# Designing a minibinder for a rhodanese domain

The target is a rhodanese domain-containing protein from a Marinimicrobia bacterium. Its binding site spans helices and loops, mixing hydrophobic and charged side chains.

Target sequence: MFKKKAYFKCISITEAKAVIKSKNAAFVDIRDESSFSNSHIPNAIHLTKNNMDSFLKNKNKYDHLIVYCYHGILSRDAAEFFIKQGFKNVYSLNGGFSEYAQTQTELQRNNEAKEIL

Starting binder: MREEREFREVEELAERLSPENREEFREALEGAREFLERYVRERRRAGSEDERQMVKEMENILEWEFVTLRTKIEEALEEEAQ

Co-folded model of the target and the binder:
């Protein structure tokens, strides 16, 4: 008999905006350094091999982790890893940074359109 | 390939454990092997920028998996040696 109970959730940008308002919630960016430096979700933790050990030792600091990559695929594997390490609530951001960036561009256009009127 | 050699080193460490403790790592080692095999396939096939970015993200996850497994196995080996 096998059993695996630890699960992460795949969530939308809209759901992530609600989750990030929770106590001890953080975005975790798993992309490479050049991608992160170019643009990232505000206040995201850039997780690298240089800070991974410290991050894992401080897992109790976080109640909610929203993990993202560029397209929302590898963040699922990363979320599974964090569940195995004992993090409490772990989420993978559907569409990754790519969809996040599209959403931000859309909001900016809508705000500019309202000002014209 | 370096990642395959690194994983084999982790497997060799786990083989030194008692059968009971080795069994505790079975699922984690199987999961790591499956991810490594996926990484090898994706690295060989990667041609586009998106695919190369994906491979870089997979490399990070592999490094995390190997370090974590090695640390836990070494702790278990040290406990057994007391």

The 82-residue binder meets this site through its second and third helices. All structures and binding outcomes here are computed, not measured. Substitutions are always in the binder, and target residues are labelled as such.

## Round 1

Q: What do Glu27Leu, Met54Tyr and Glu63Gln do?

A: The variant underperforms the starting design in silico. Tyr54 keeps methionine's contact with target Leu74 and adds target Ile73. Position 27 stays off the target, and position 63 still grazes target Lys49. These contacts leave the decline unexplained.

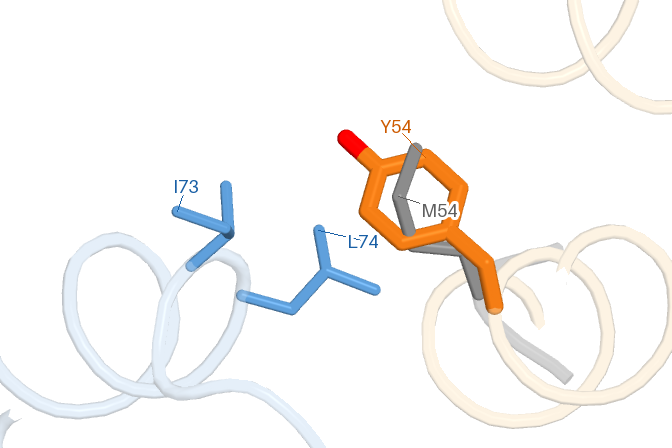
Met54Tyr beside target Ile73 and Leu74, with the old side chain gray, the new one orange and target residues blue. These views use one predicted model apiece and draw its polar contacts as dashes; a bond that most other predictions lack is treated as absent in the text.

## Round 2

Q: How do Val10Ile, Phe35Met and Trp64Leu fare?

A: The predicted effect is negative. Met35 loses phenylalanine's contacts with target Leu74 and Asp77. The smaller Leu64 keeps target Leu47, Met52 and Phe81 but cedes target Ile30 to binder Ile61. Position 10 lies outside the interface. Thinner packing may be the cost.

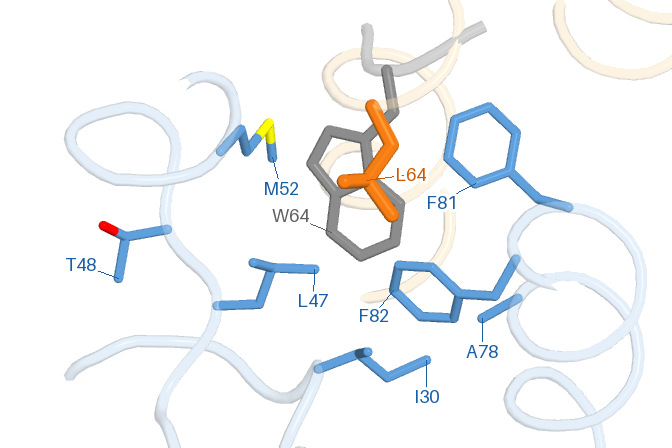
Trp64Leu among target Ile30, Leu47, Met52 and Phe81.

## Round 3

Q: What about Phe35Met, Lys56Arg and Glu65Asp?

A: The variant scores about level with the start, which remains the running best. Arg56 preserves the salt bridge to target Asp32, while Met35 and Asp65 only brush target Leu74 and Phe81, respectively. The original packing at these two positions seems dispensable here.

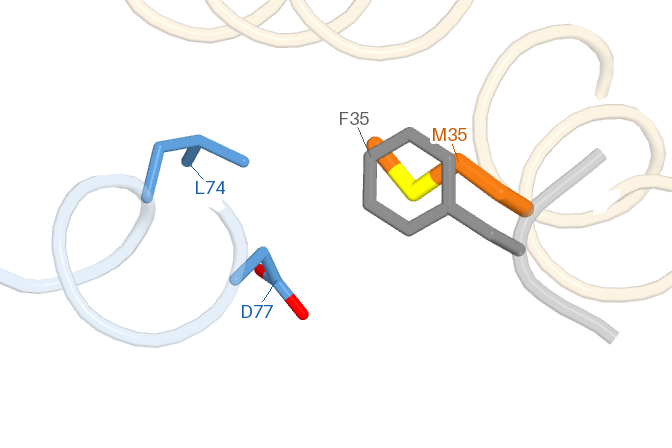
Phe35Met near target Leu74 and Asp77.

## Round 4

Q: What follows from Lys56Arg, Ile61Lys and Glu65Leu?

A: They are predicted to impair binding. The binder shifts, breaking the salt bridges from position 56 to target Asp32 and from Arg38 to target Asp77. Leu65 leaves target Phe81. Lys61 still meets target Leu74, but its charge may suit that hydrophobic neighbor poorly.

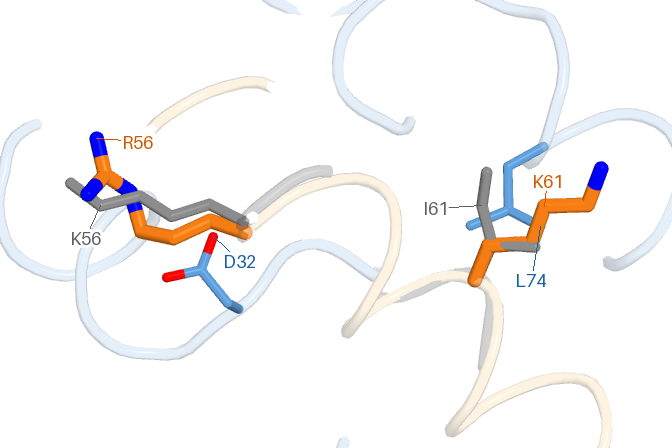
Ile61Lys and Lys56Arg with target Leu74 and Asp32, the old binder laid onto the new pose.

## Round 5

Q: How do Arg38Gln, Glu57Asn and Met58Leu compare?

A: They score far below the running best. No reliable placement emerges, so only the old contacts offer clues. Arg38 pairs with target Asp77, Glu57 hydrogen-bonds to the backbone of target Tyr70, and Met58 rests against target Leu74. Disturbing any of these could matter.

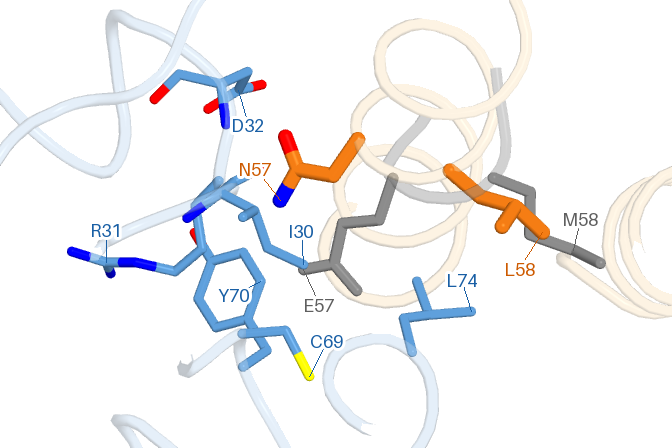
Glu57Asn and Met58Leu near target Arg31, Tyr70 and Leu74.

## Round 6

Q: What do Arg38Ser, Glu63His and Glu65Lys do?

A: They are predicted to destabilize the complex. His63 gains firmer contact with target Lys49, but Lys65 only skims target Phe81. Short, neutral Ser38 cannot bridge to target Asp77, a plausible cost.

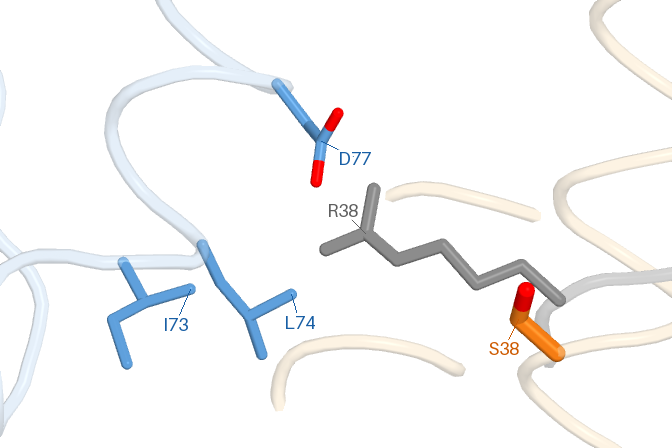
Arg38Ser near target Leu74 and Asp77.

## Round 7

Q: How do Glu63Gln, Trp64Leu and Glu65Met fare?

A: They are predicted to improve binding greatly, and all carry into the new running best. Gln63 settles against target Lys49. Leu64 trades target Ile30 and Phe81 for target Thr48, keeping target Leu47 and Met52. Met65 offers target Phe81 a flexible, nonpolar partner in place of a charge.

Binder Asn60 also gains a hydrogen bond to the backbone of target Leu47, although Lys56 loses its salt bridge. Gln63 and Leu64 each appeared in an underperforming variant, so Met65 or the combination may be responsible.

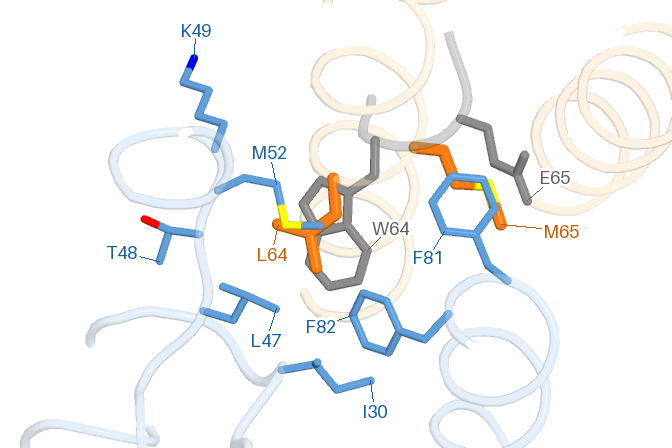
Trp64Leu and Glu65Met among target Leu47, Thr48, Met52 and Phe81.

## Round 8

Q: What about Gly31Asp, Val40Glu and Lys72Gln?

A: The predicted effect is positive, and all three join the running best. Asp31 forms a new salt bridge with target Lys84. Gln72 keeps a hydrogen bond to target Gln85 while removing a positive charge near target Lys59. Position 40 stays clear of the target. Better charge matching may explain the gain.

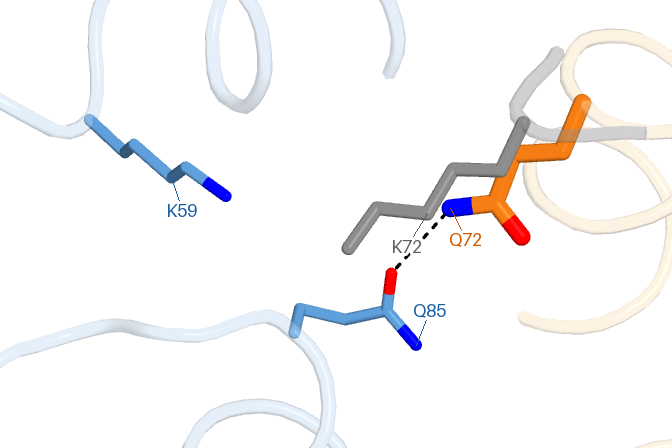
Lys72Gln with target Lys59 and Gln85.

## Round 9

Q: What follows from Glu24Asp, Arg38Phe and Asn60Gly?

A: The variant underperforms badly in silico. Phe38 forfeits the salt bridge to target Asp77, and Gly60 loses the hydrogen bonds to the backbone of target Ile30 and Leu47. Glycine can also loosen a helix. Position 24 remains outside the interface, so the lost polar anchors are likelier causes.

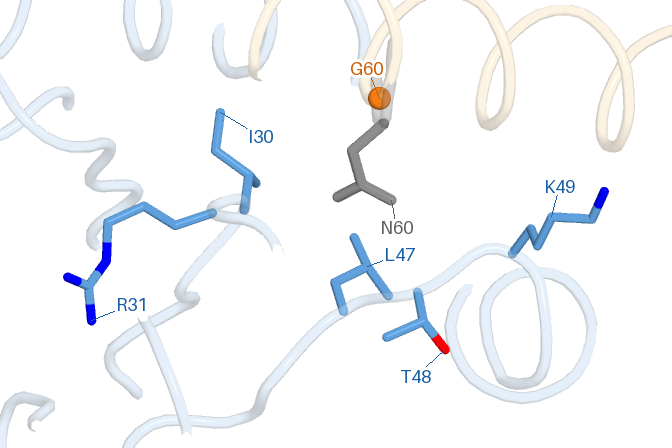
Asn60Gly near target Ile30 and Leu47.

## Round 10

Q: How do Lys56Arg, Asn60Gln and Leu64Glu compare?

A: They score well below the running best. Arg56 gains a salt bridge to target Asp32, and Gln60 adds a hydrogen bond to the backbone of target Arg31. However, Glu64 loses target Thr48 and puts a charge against hydrophobic target Leu47 and Met52, which probably outweighs those gains.

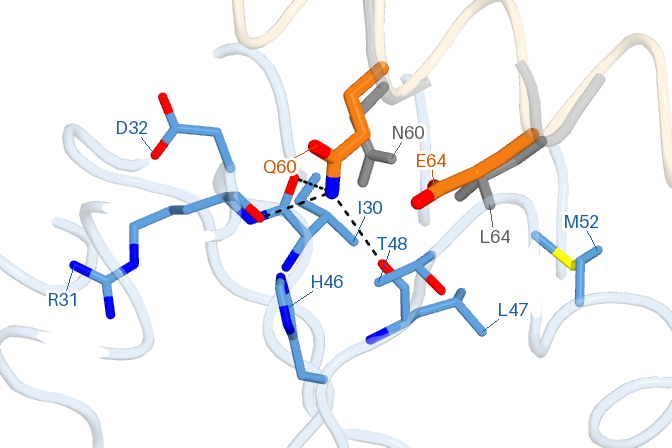
Leu64Glu and Asn60Gln among target Ile30, Arg31, Leu47 and Met52.

## Round 11

Q: What do Glu24Asp, Asp50Glu and Gln53Asp do?

A: They are predicted to impair binding. Position 24 still makes no lasting contact, and position 50 loses its faint one with target His71. Binder Asp53 gives up glutamine's hydrogen bonds to target Asp32 and Ser35 and its contact with target Tyr70. Aspartate is shorter and may be repelled by target Asp32.

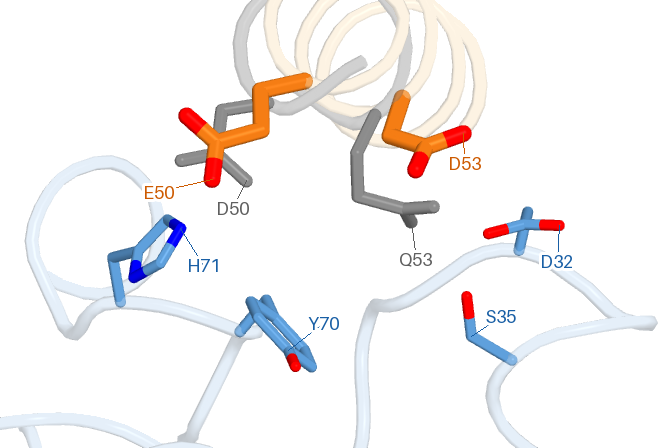
Gln53Asp and Asp50Glu near target Asp32, Ser35, Tyr70 and His71.

## Round 12

Q: How do Glu27Gln, Phe35Tyr and Glu57Met fare?

A: The predicted effect is strongly negative. Tyr35 adds a hydrogen bond to target Asp77, but Gln27 drops a salt bridge to target Lys84. Met57 remains beside target Arg31 yet cannot reproduce glutamate's hydrogen bond to the backbone of target Tyr70. Binder Gln53 loses its hydrogen bonds too, suggesting a linked polar network.

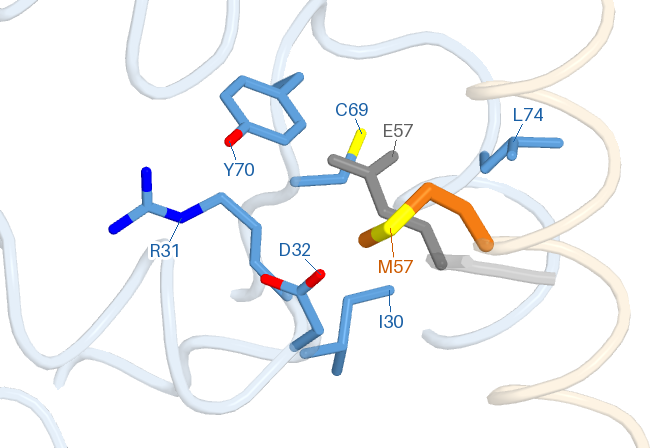
Glu57Met near target Arg31, Tyr70 and Leu74.

## Round 13

Q: What about Arg38Glu, Leu64Asn and Met65Gln?

A: They are predicted to destabilize the complex severely. Glu38 turns attraction to target Asp77 into likely repulsion. Asn64 hydrogen-bonds to the backbone of target Leu47 and Lys49, and Gln65 still meets target Phe81, but both bring polar groups to a patch that seems to prefer nonpolar ones.

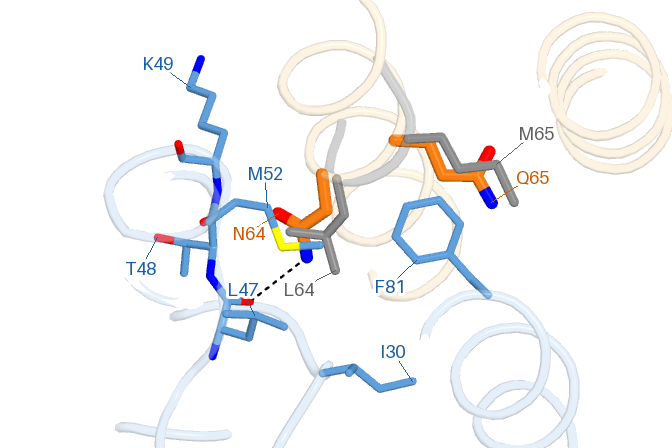
Leu64Asn and Met65Gln among target Leu47, Lys49, Met52 and Phe81.

## Round 14

Q: What follows from Arg38His, Asp50Leu and Met54Leu?

A: The variant scores far below the running best, and its position on the target is uncertain. The original Asp50 brushes target His71, and Met54 lies against target Leu74. Histidine, shorter than arginine and mostly neutral, probably cannot sustain the bridge to target Asp77.

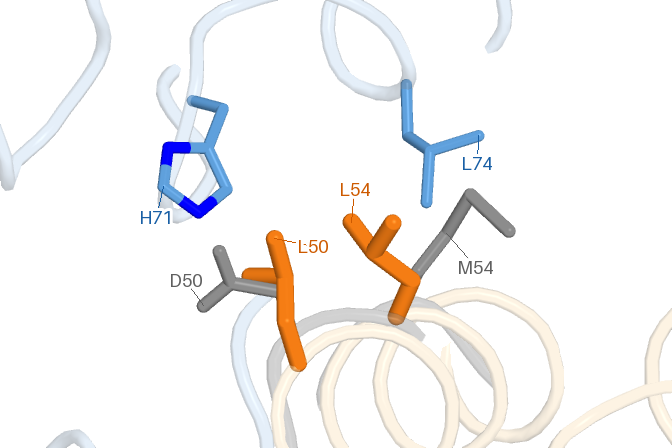
Met54Leu and Asp50Leu near target Leu74 and His71.

## Round 15

Q: How do Asp31Asn, Leu64Phe and Gln72Lys compare?

A: The predicted effect is roughly neutral, so the running best stands. Phe64 extends leucine's contacts to target Ile30 and Phe81, and Lys72 keeps the hydrogen bond to target Gln85. Both Asn31 and Glu27 lack the former salt bridges to target Lys84. Extra packing may offset the lost charge pairing.

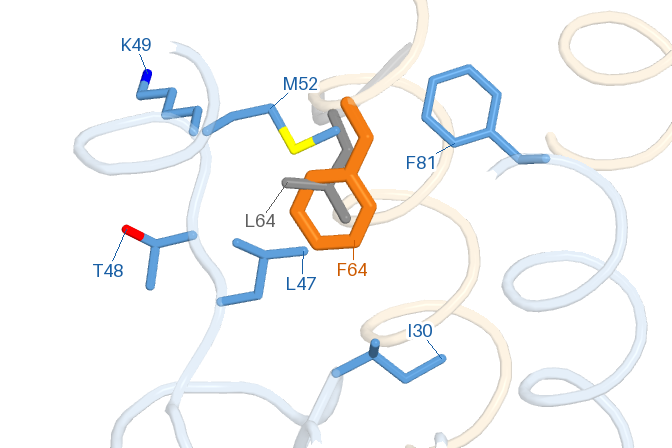
Leu64Phe among target Ile30, Leu47, Met52 and Phe81.

## Round 16

Q: What do Phe35Lys, Glu57Leu and Met65Tyr do?

A: They are predicted to impair binding sharply, and no dependable arrangement is found. The original Phe35 and Met65 lean on target Asp77 and Phe81, respectively. Leucine at 57 cannot make glutamate's hydrogen bond to target Tyr70, a possible cause, though none is isolated.

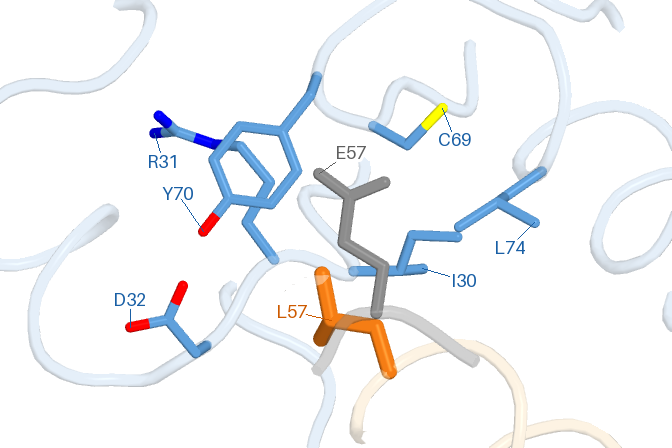
Glu57Leu near target Arg31 and Tyr70.

## Round 17

Q: How do Gln53Lys, Ile61Val and Leu64Met fare?

A: The variant underperforms by a wide margin in silico. Met64 keeps leucine's contacts and adds target Ile30. However, Lys53 loses the hydrogen bonds to target Asp32 and Ser35, while the smaller Val61 loses target Leu74 and Ala78 and only grazes target Ile30. Both losses plausibly contribute.

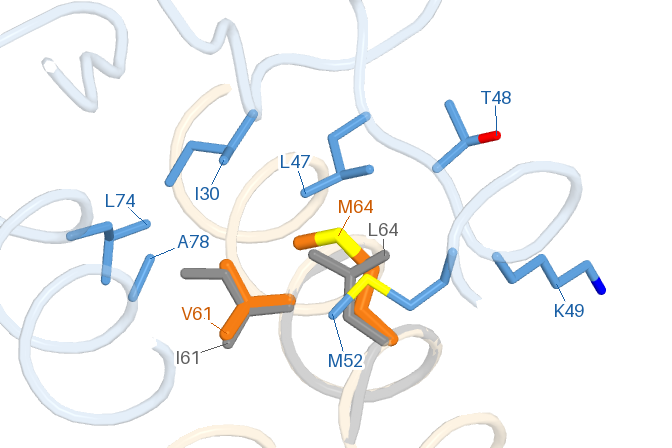
Leu64Met and Ile61Val among target Ile30, Leu47, Leu74 and Ala78.

## What this target wants

The overall best is the round 8 design, which scores far above the start. It carries Gly31Asp, Val40Glu, Glu63Gln, Trp64Leu, Glu65Met and Lys72Gln.

Final binder: MREEREFREVEELAERLSPENREEFREALEDAREFLERYERERRRAGSEDERQMVKEMENILQLMFVTLRTQIEEALEEEAQ

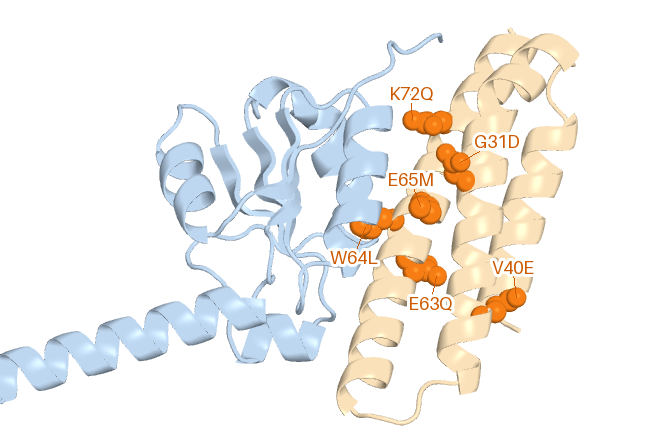
The final complex, target pale blue and binder pale orange, with side chains that differ from the start as orange spheres.

Because substitutions come in groups, individual preferences are inferences. The predictions favor a hydrophobic center on the binder's third helix: Ile61 against target Ile30, Leu74 and Ala78, leucine or perhaps phenylalanine at 64 against target Leu47 and Met52, and Met65 against target Phe81.

Around it, they favor well-matched polar side chains. Arg38 pairs with target Asp77, Glu57 and Asn60 hydrogen-bond to the target's backbone, and Gln53 reaches target Asp32 and Ser35. Every variant replacing one of these scores below the running best. Acids at binder positions 27 and 31, facing target Lys84, and neutral Gln72 may help but appear less essential.

The predictions argue against charged or smaller residues at binder position 61, polar ones at 64, and giving up these anchors for extra contacts elsewhere.